# Residue replacements in a minibinder against an HMA domain-containing protein

The target was an HMA domain-containing protein from *Sulfodiicoccus acidiphilus*.

Target sequence: MSEFRAELTVTDVTCDRCARRVEEALKSLEGVREVKVELLPSGRALVSLSLTRELGEDLIREALRNASAGTRHNYTILHYTVVG

Starting binder sequence: EEAFSRREIRRLIKDVERYIRKMIRRYFKGLKDNDVYFILERIGKRFVYFLARRYPNASEVKRAVLKRMRRILRSFAKRERRRRR

Backbone model:
């Protein structure tokens, strides 16, 4: 089976609660097998995805936008790169 | 027969890390942000492990990894120029 890995850096992910929101939002997407979120000192997060198919950046962006809705945060993507 | 030994993978990772440091130092000197360095090294290492299973030789793996690292670095540089505060 084909495997893909995606890496992205997300802004405004400042605490464990933010990390969990991001993780949960991305896990709910079809084709996402695994999500790892690492908090960075600058208030960003490095996010690694294991995927069963290639996902477009727009789908990821929409999921993050929905996850930040109703919060003080705005989770935006600094870069998105996939290999597979 | 086997794509890469453990020693070959470690060597490739070190080569990628060395190139990333060179790129940051030479072309993006104002990006001494620990986040940028950490992000590139971490992603580079992960891509080496992943692509070593797919590509037949180290030079192809290295080229593929570095191409992506360069794009990521450009994104940070572009964003840094806009974010002046």
């Amino acid at each position: 089976m084909s495997e893909f890995r995606a890496e992205l850096t997300v802004t405004d992910v400042t605490c464990d609660r933010c990390a969990r929101r991001v993780e949960e939002a991305l896990k709910s997407l079809e084709g996402v097998r695994e999500v790892k979120v690492e908090l960075l000192p600058s208030g960003r997060a490095l996010v690694s995805l294991s995927l069963t198919r290639e996902l477009g950046e727009d789908l990821i962006r929409e999921a993050l936008r929905n996850a930040s809705a109703g919060t003080r945060h705005n989770y935006t993507i600094l870069h998105y790169t996939v290999v597979g | 027969e086997e794509a890469f030994s453990r020693r070959e993978i470690r060597r490739l990772i070190k080569d990628v890390e060395r190139y990333i440091r060179k790129m940051i130092r030479r072309y993006f000197k104002g990006l001494k942000d620990n986040d940028v360095y950490f992000i590139l090294e971490r992603i580079g290492k992960r891509f080496v492990y992943f692509l070593a299973r797919r590509y037949p030789n180290a030079s192809e793996v290295k080229r593929a990894v570095l191409k992506r690292m360069r794009r990521i670095l450009r994104s940070f540089a572009k964003r840094e120029r806009r974010r002046r505060r």

All structures and binding effects here were model predictions, and experiments might show otherwise.

## Trial 1: R46 to Q, R83 to I

Bearing R to Q at position 46 and R to I at position 83, the binder was predicted to bind far less strongly. In the parent sequence (the best design so far, retained until improved upon), R46 formed salt bridges with target E7 and E38, while R83 lay near the like-charged target R44. The variant could not be placed reliably, possibly because neutral glutamine cannot form those bridges.

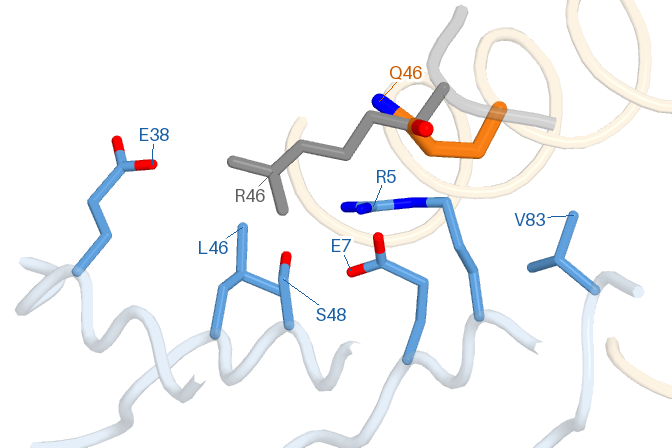
R (gray) to Q (orange) at position 46, with target residues including E7 and E38 in blue. Each close-up shows one of several predicted models, with close polar atoms joined by dashes; the discussion ignores those that don't recur across predictions.

## Trial 2: D35 to E, R42 to Y

With D to E at position 35 and R to Y at position 42, the complex was expected to be much less stable. Binder D35 had touched target L40 and hydrogen-bonded to S42; binder R42 had paired with target E38 and rested against L46. No dependable structure emerged, and the two effects could not be separated.

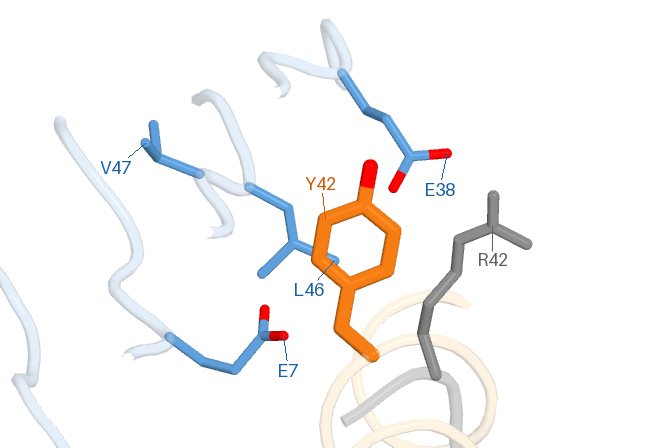
R to Y at position 42, overlaid on the parent pose, near target E38 and L46.

## Trial 3: F47 to Q

The computed verdict on F to Q at position 47 was reduced binding. The ring had lain against target E7, T81 and V83, whereas glutamine kept only V83. Binder R46 gained packing against target E7, but this apparently could not make up for the lost aromatic surface.

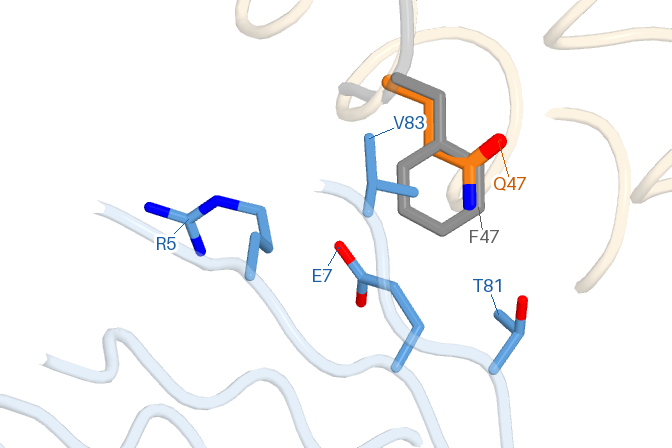
F to Q at position 47, near target E7, T81 and V83.

## Trial 4: R42 to V, R54 to Y

Relative to the parent sequence, R to V at position 42 with R to Y at position 54 made a far poorer predicted binder. Its placement was uncertain. Binder R54 had only grazed target E3, so losing the salt bridge from position 42 to target E38 seemed the likelier cause.

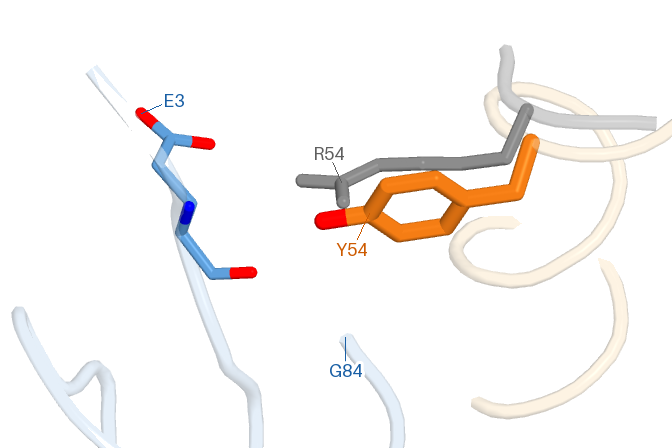
R to Y at position 54, overlaid on the parent pose, near target E3 and G84.

## Trial 5: R42 to N, S75 to M

Carrying R to N at position 42 and S to M at position 75, the binder was predicted to bind much more weakly. Binder S75 had scarcely reached target L78 and H79. The new contacts were unresolved, but asparagine lacked the length and charge with which R42 had engaged target E38.

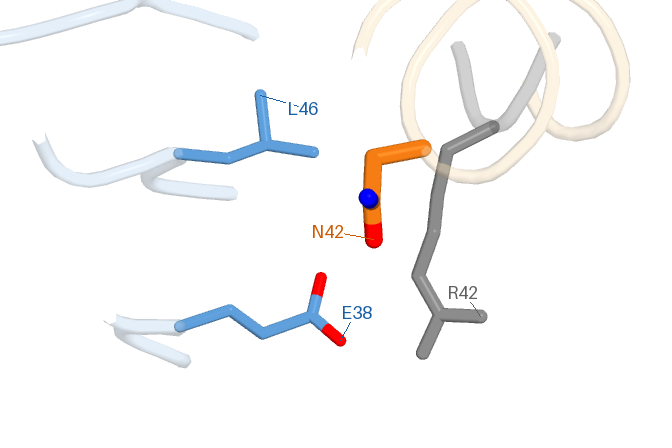
R to N at position 42, overlaid on the parent pose, near target E38 and L46.

## Trial 6: F47 to R, R54 to N

Once the binder acquired F to R at position 47 and R to N at position 54, the modelled complex was far less stable. No trustworthy arrangement was found. A charged side chain may have suited the patch around target T81 and V83 poorly, although the second replacement could have contributed.

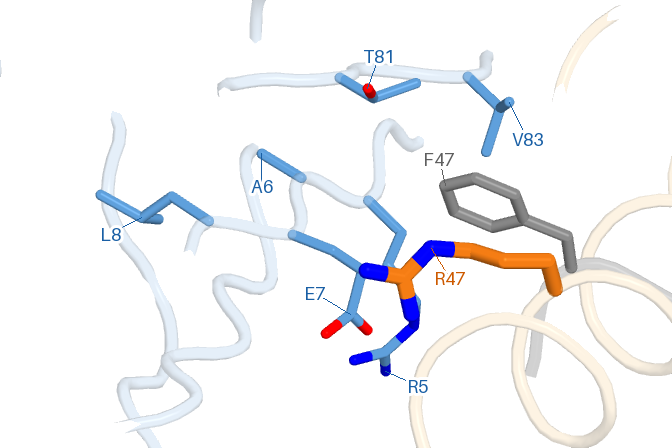
F to R at position 47, overlaid on the parent pose, near target E7, T81 and V83.

## Trial 7: D35 to T, R54 to Y

The verdict on D to T at position 35 with R to Y at position 54 was greatly reduced predicted binding. The variant had no reliable placement. Threonine removed the carboxylate beside target S42 and tyrosine added a ring near target E3; either might have been responsible.

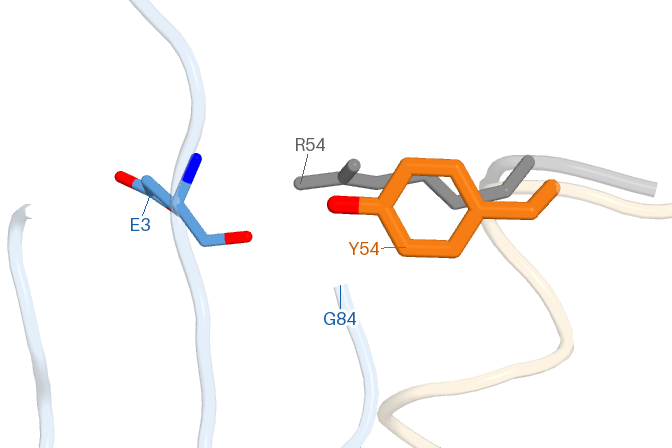
R to Y at position 54, superimposed on the parent pose, beside target E3 and G84.

## Trial 8: A64 to I

Compared with the parent sequence, A to I at position 64 gave a much poorer predicted binder. Contacts did not explain this: A64, in the binder's third helix, had no steady target partner, and the variant's position was uncertain.

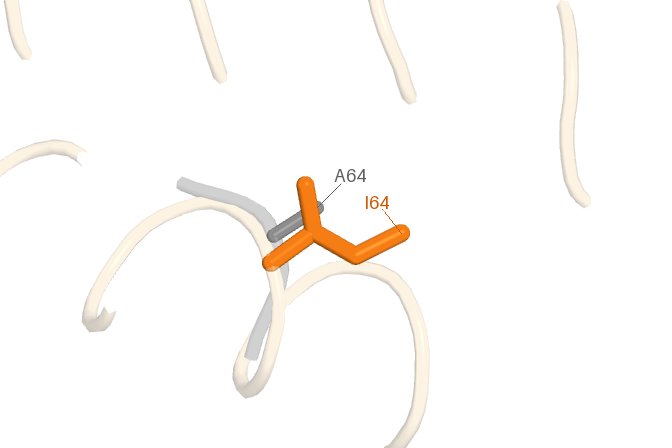
A to I at position 64, overlaid on the parent pose, with no target residue close enough to draw.

## Trial 9: R42 to L, R68 to G

Bearing R to L at position 42 and R to G at position 68, the binder was predicted to bind less strongly. Leucine kept contact with target L46, perhaps limiting the damage, but lost the bridge to E38. Binder R68 had leaned on target V83, whereas glycine merely brushed T81. Elsewhere, binder R46 gained a hydrogen bond to target S48, and binder F76 lost its packing against target L78.

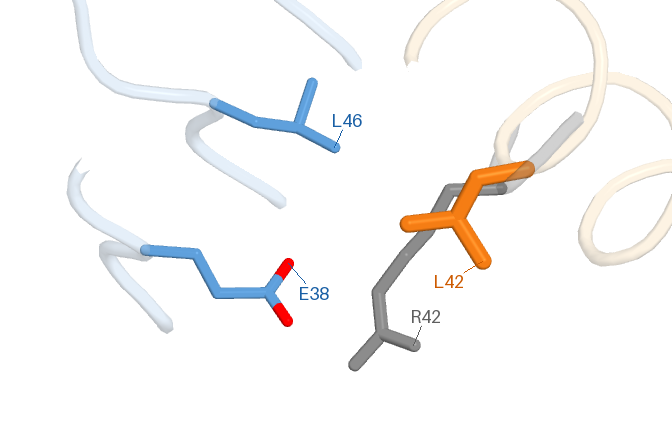
R to L at position 42, near target E38 and L46.

## Trial 10: R46 to E

With R to E at position 46, the complex was expected to be far less stable. No dependable structure resulted. The charge reversal probably turned attraction to target E7 and E38 into repulsion, consistent with the outcome when trial 1 removed this positive charge.

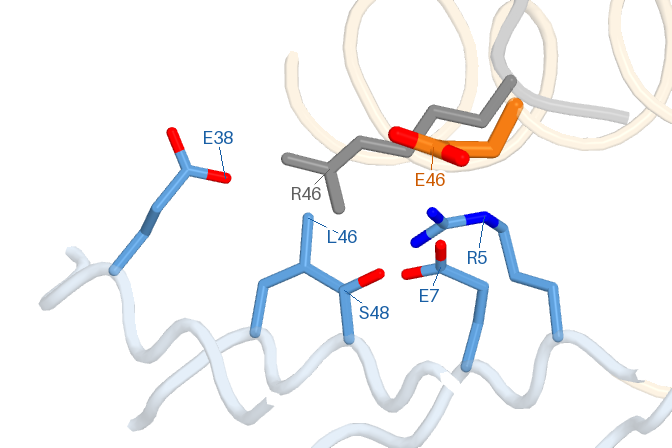
R to E at position 46, overlaid on the parent pose, near target E7 and E38.

## Trial 11: R42 to T

The computed verdict on R to T at position 42 was sharply reduced binding. Although its contacts were unresolved, this variant isolated the importance of position 42. Short, neutral threonine presumably could neither pair with target E38 nor cover L46 as arginine had.

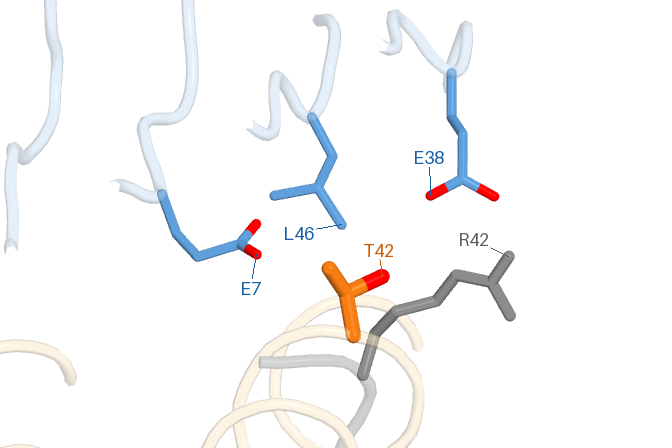
R to T at position 42, overlaid on the parent pose, near target E38 and L46.

## Trial 12: I39 to M, I72 to L

Relative to the parent sequence, I to M at position 39 with I to L at position 72 made a far poorer predicted binder. Binder I39 had met target T9 and L40, and binder I72 had met target H79. The variant could not be placed with confidence. Both replacements stayed hydrophobic, suggesting a problem of shape.

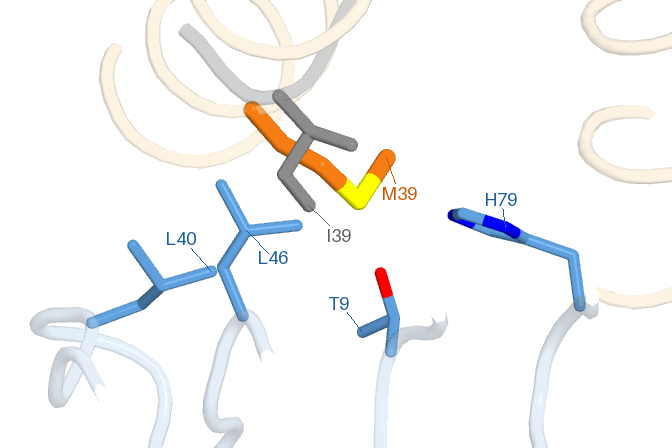
I to M at position 39, near target T9, L40, L46 and H79.

## Trial 13: D35 to F

Carrying D to F at position 35, the binder was predicted to bind far more weakly. Its binding geometry was uncertain, but phenylalanine could not reproduce aspartate's hydrogen bond to target S42. Despite the nearby target L40, this site appeared ill suited to a large nonpolar ring.

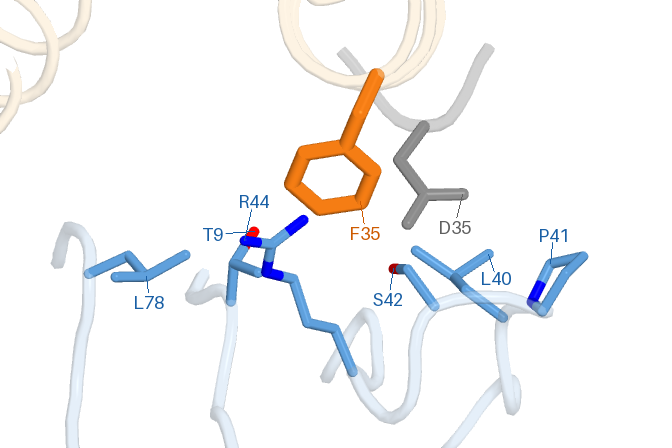
D to F at position 35, near target L40, S42 and R44.

## Trial 14: I43 to W

Once the binder acquired I to W at position 43, the modelled complex was much less stable. Isoleucine had fitted against target E7 and L46. Tryptophan was plausibly too bulky there, though no reliable structure was available to confirm crowding.

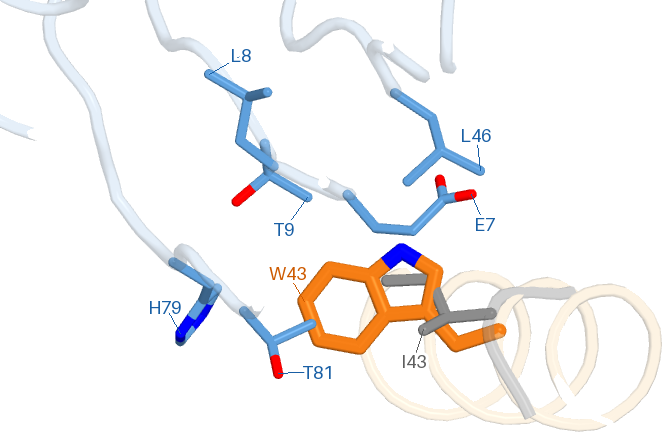
I to W at position 43, near target E7, T9 and L46.

## Trial 15: I39 to V

The verdict on I to V at position 39 was improved predicted binding. Isoleucine had pressed against target T9 and L40; valine, one carbon smaller, only skimmed these and target L46 and H79. Lighter contact did not itself explain the gain, though the helix may have settled more comfortably. This variant became the parent sequence.

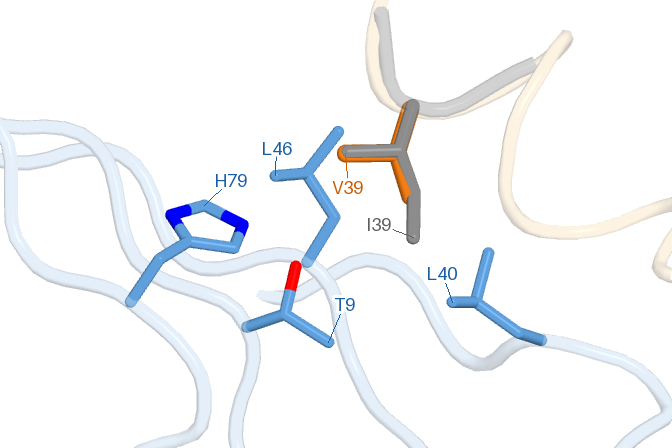
I to V at position 39, near target T9, L40, L46 and H79.

## Trial 16: D35 to E, R79 to D

Relative to the new parent sequence, D to E at position 35 with R to D at position 79 made a better predicted binder. In that parent, D35 formed a salt bridge with target R44 besides contacting L40 and S42. The longer glutamate kept these interactions and added a hydrogen bond to the target S42 backbone.

At binder position 79, aspartate turned a like-charge encounter with target R44 into a salt bridge while still touching L78. Binder V39 gained packing against target L40, and binder D33 lost its bridge to target R44. Better charge matching probably helped, but neither replacement was tested alone. Both were carried forward.

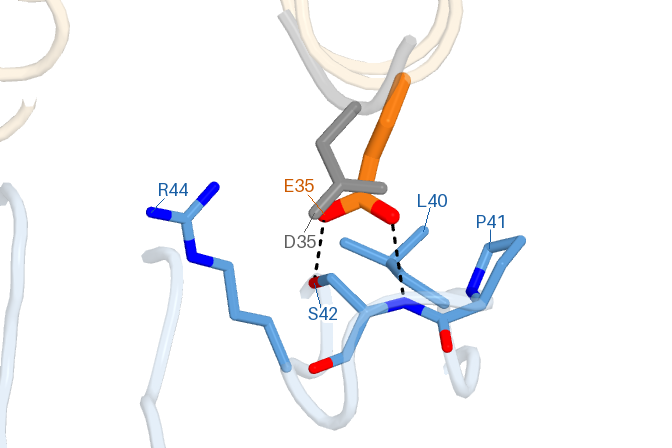
D to E at position 35, near target L40, P41, S42 and R44.

## Trial 17: F47 to N

Bearing F to N at position 47, the binder was predicted to bind far less strongly. Asparagine lost target E7 and hardly reached T81 and V83. Binder V39, R42 and I43 also lost packing against target L40, E38 and L46, respectively. New contacts from binder F76 and E80 to target R44, and binder R83 to the target S42 backbone, suggested that the binder had shifted without its aromatic anchor.

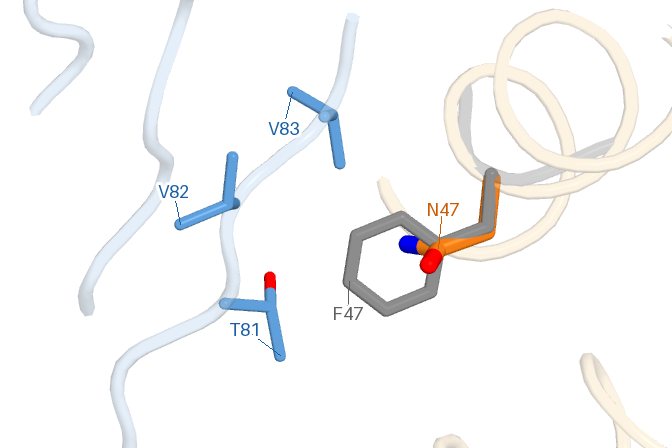
F to N at position 47, with the parent overlaid on the new pose, near target T81, V82 and V83.

## Trial 18: E35 to I, Y55 to M

With E to I at position 35 and Y to M at position 55, the complex was expected to be far less stable. No credible arrangement emerged. Binder Y55, in a loop, had made no lasting target contact, so losing glutamate's bonds to target S42 and R44 seemed the likelier cause.

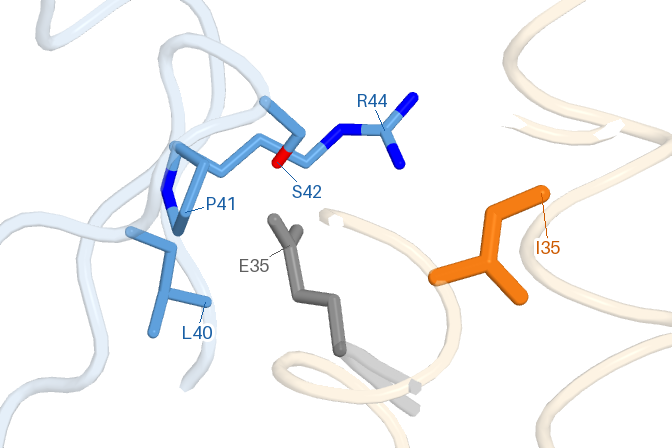
E to I at position 35, near target L40, S42 and R44.

## The resulting design

The best design combined D to E at position 35, I to V at position 39 and R to D at position 79. It had a confidently modelled interface and was predicted to bind far better than the starting binder.

Final sequence: EEAFSRREIRRLIKDVERYIRKMIRRYFKGLKDNEVYFVLERIGKRFVYFLARRYPNASEVKRAVLKRMRRILRSFAKDERRRRR

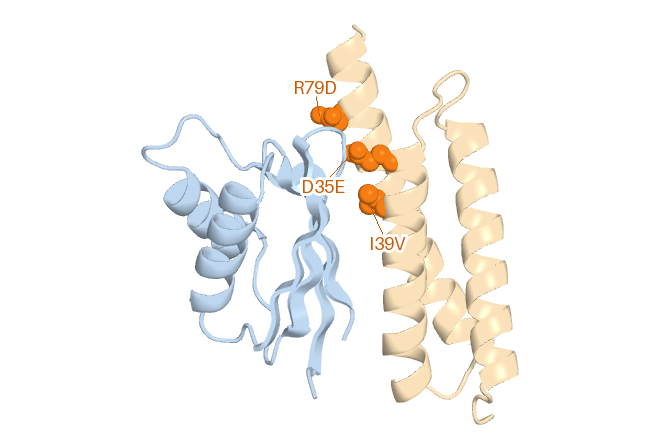
The final complex, with the target pale blue, the binder pale orange and the replaced side chains as orange spheres.

## What this target wants from a binder

The predictions favored charges matched to two target regions: arginines at binder positions 42 and 46 facing the acidic patch of target E7 and E38, and acidic residues at 35 and 79 facing target R44, with E35 also bonding to target S42.

Against the target's strands, they favored phenylalanine at binder position 47, isoleucine at 43 and the smaller valine at 39. Binder F38, F50, L51 and F76 supplied further packing but were never varied.

They disfavored removing either central arginine, making position 47 polar, losing the acid at 35 and adding bulk at 43. Even position 64, which lacked steady target contact, fared far better as alanine than as isoleucine.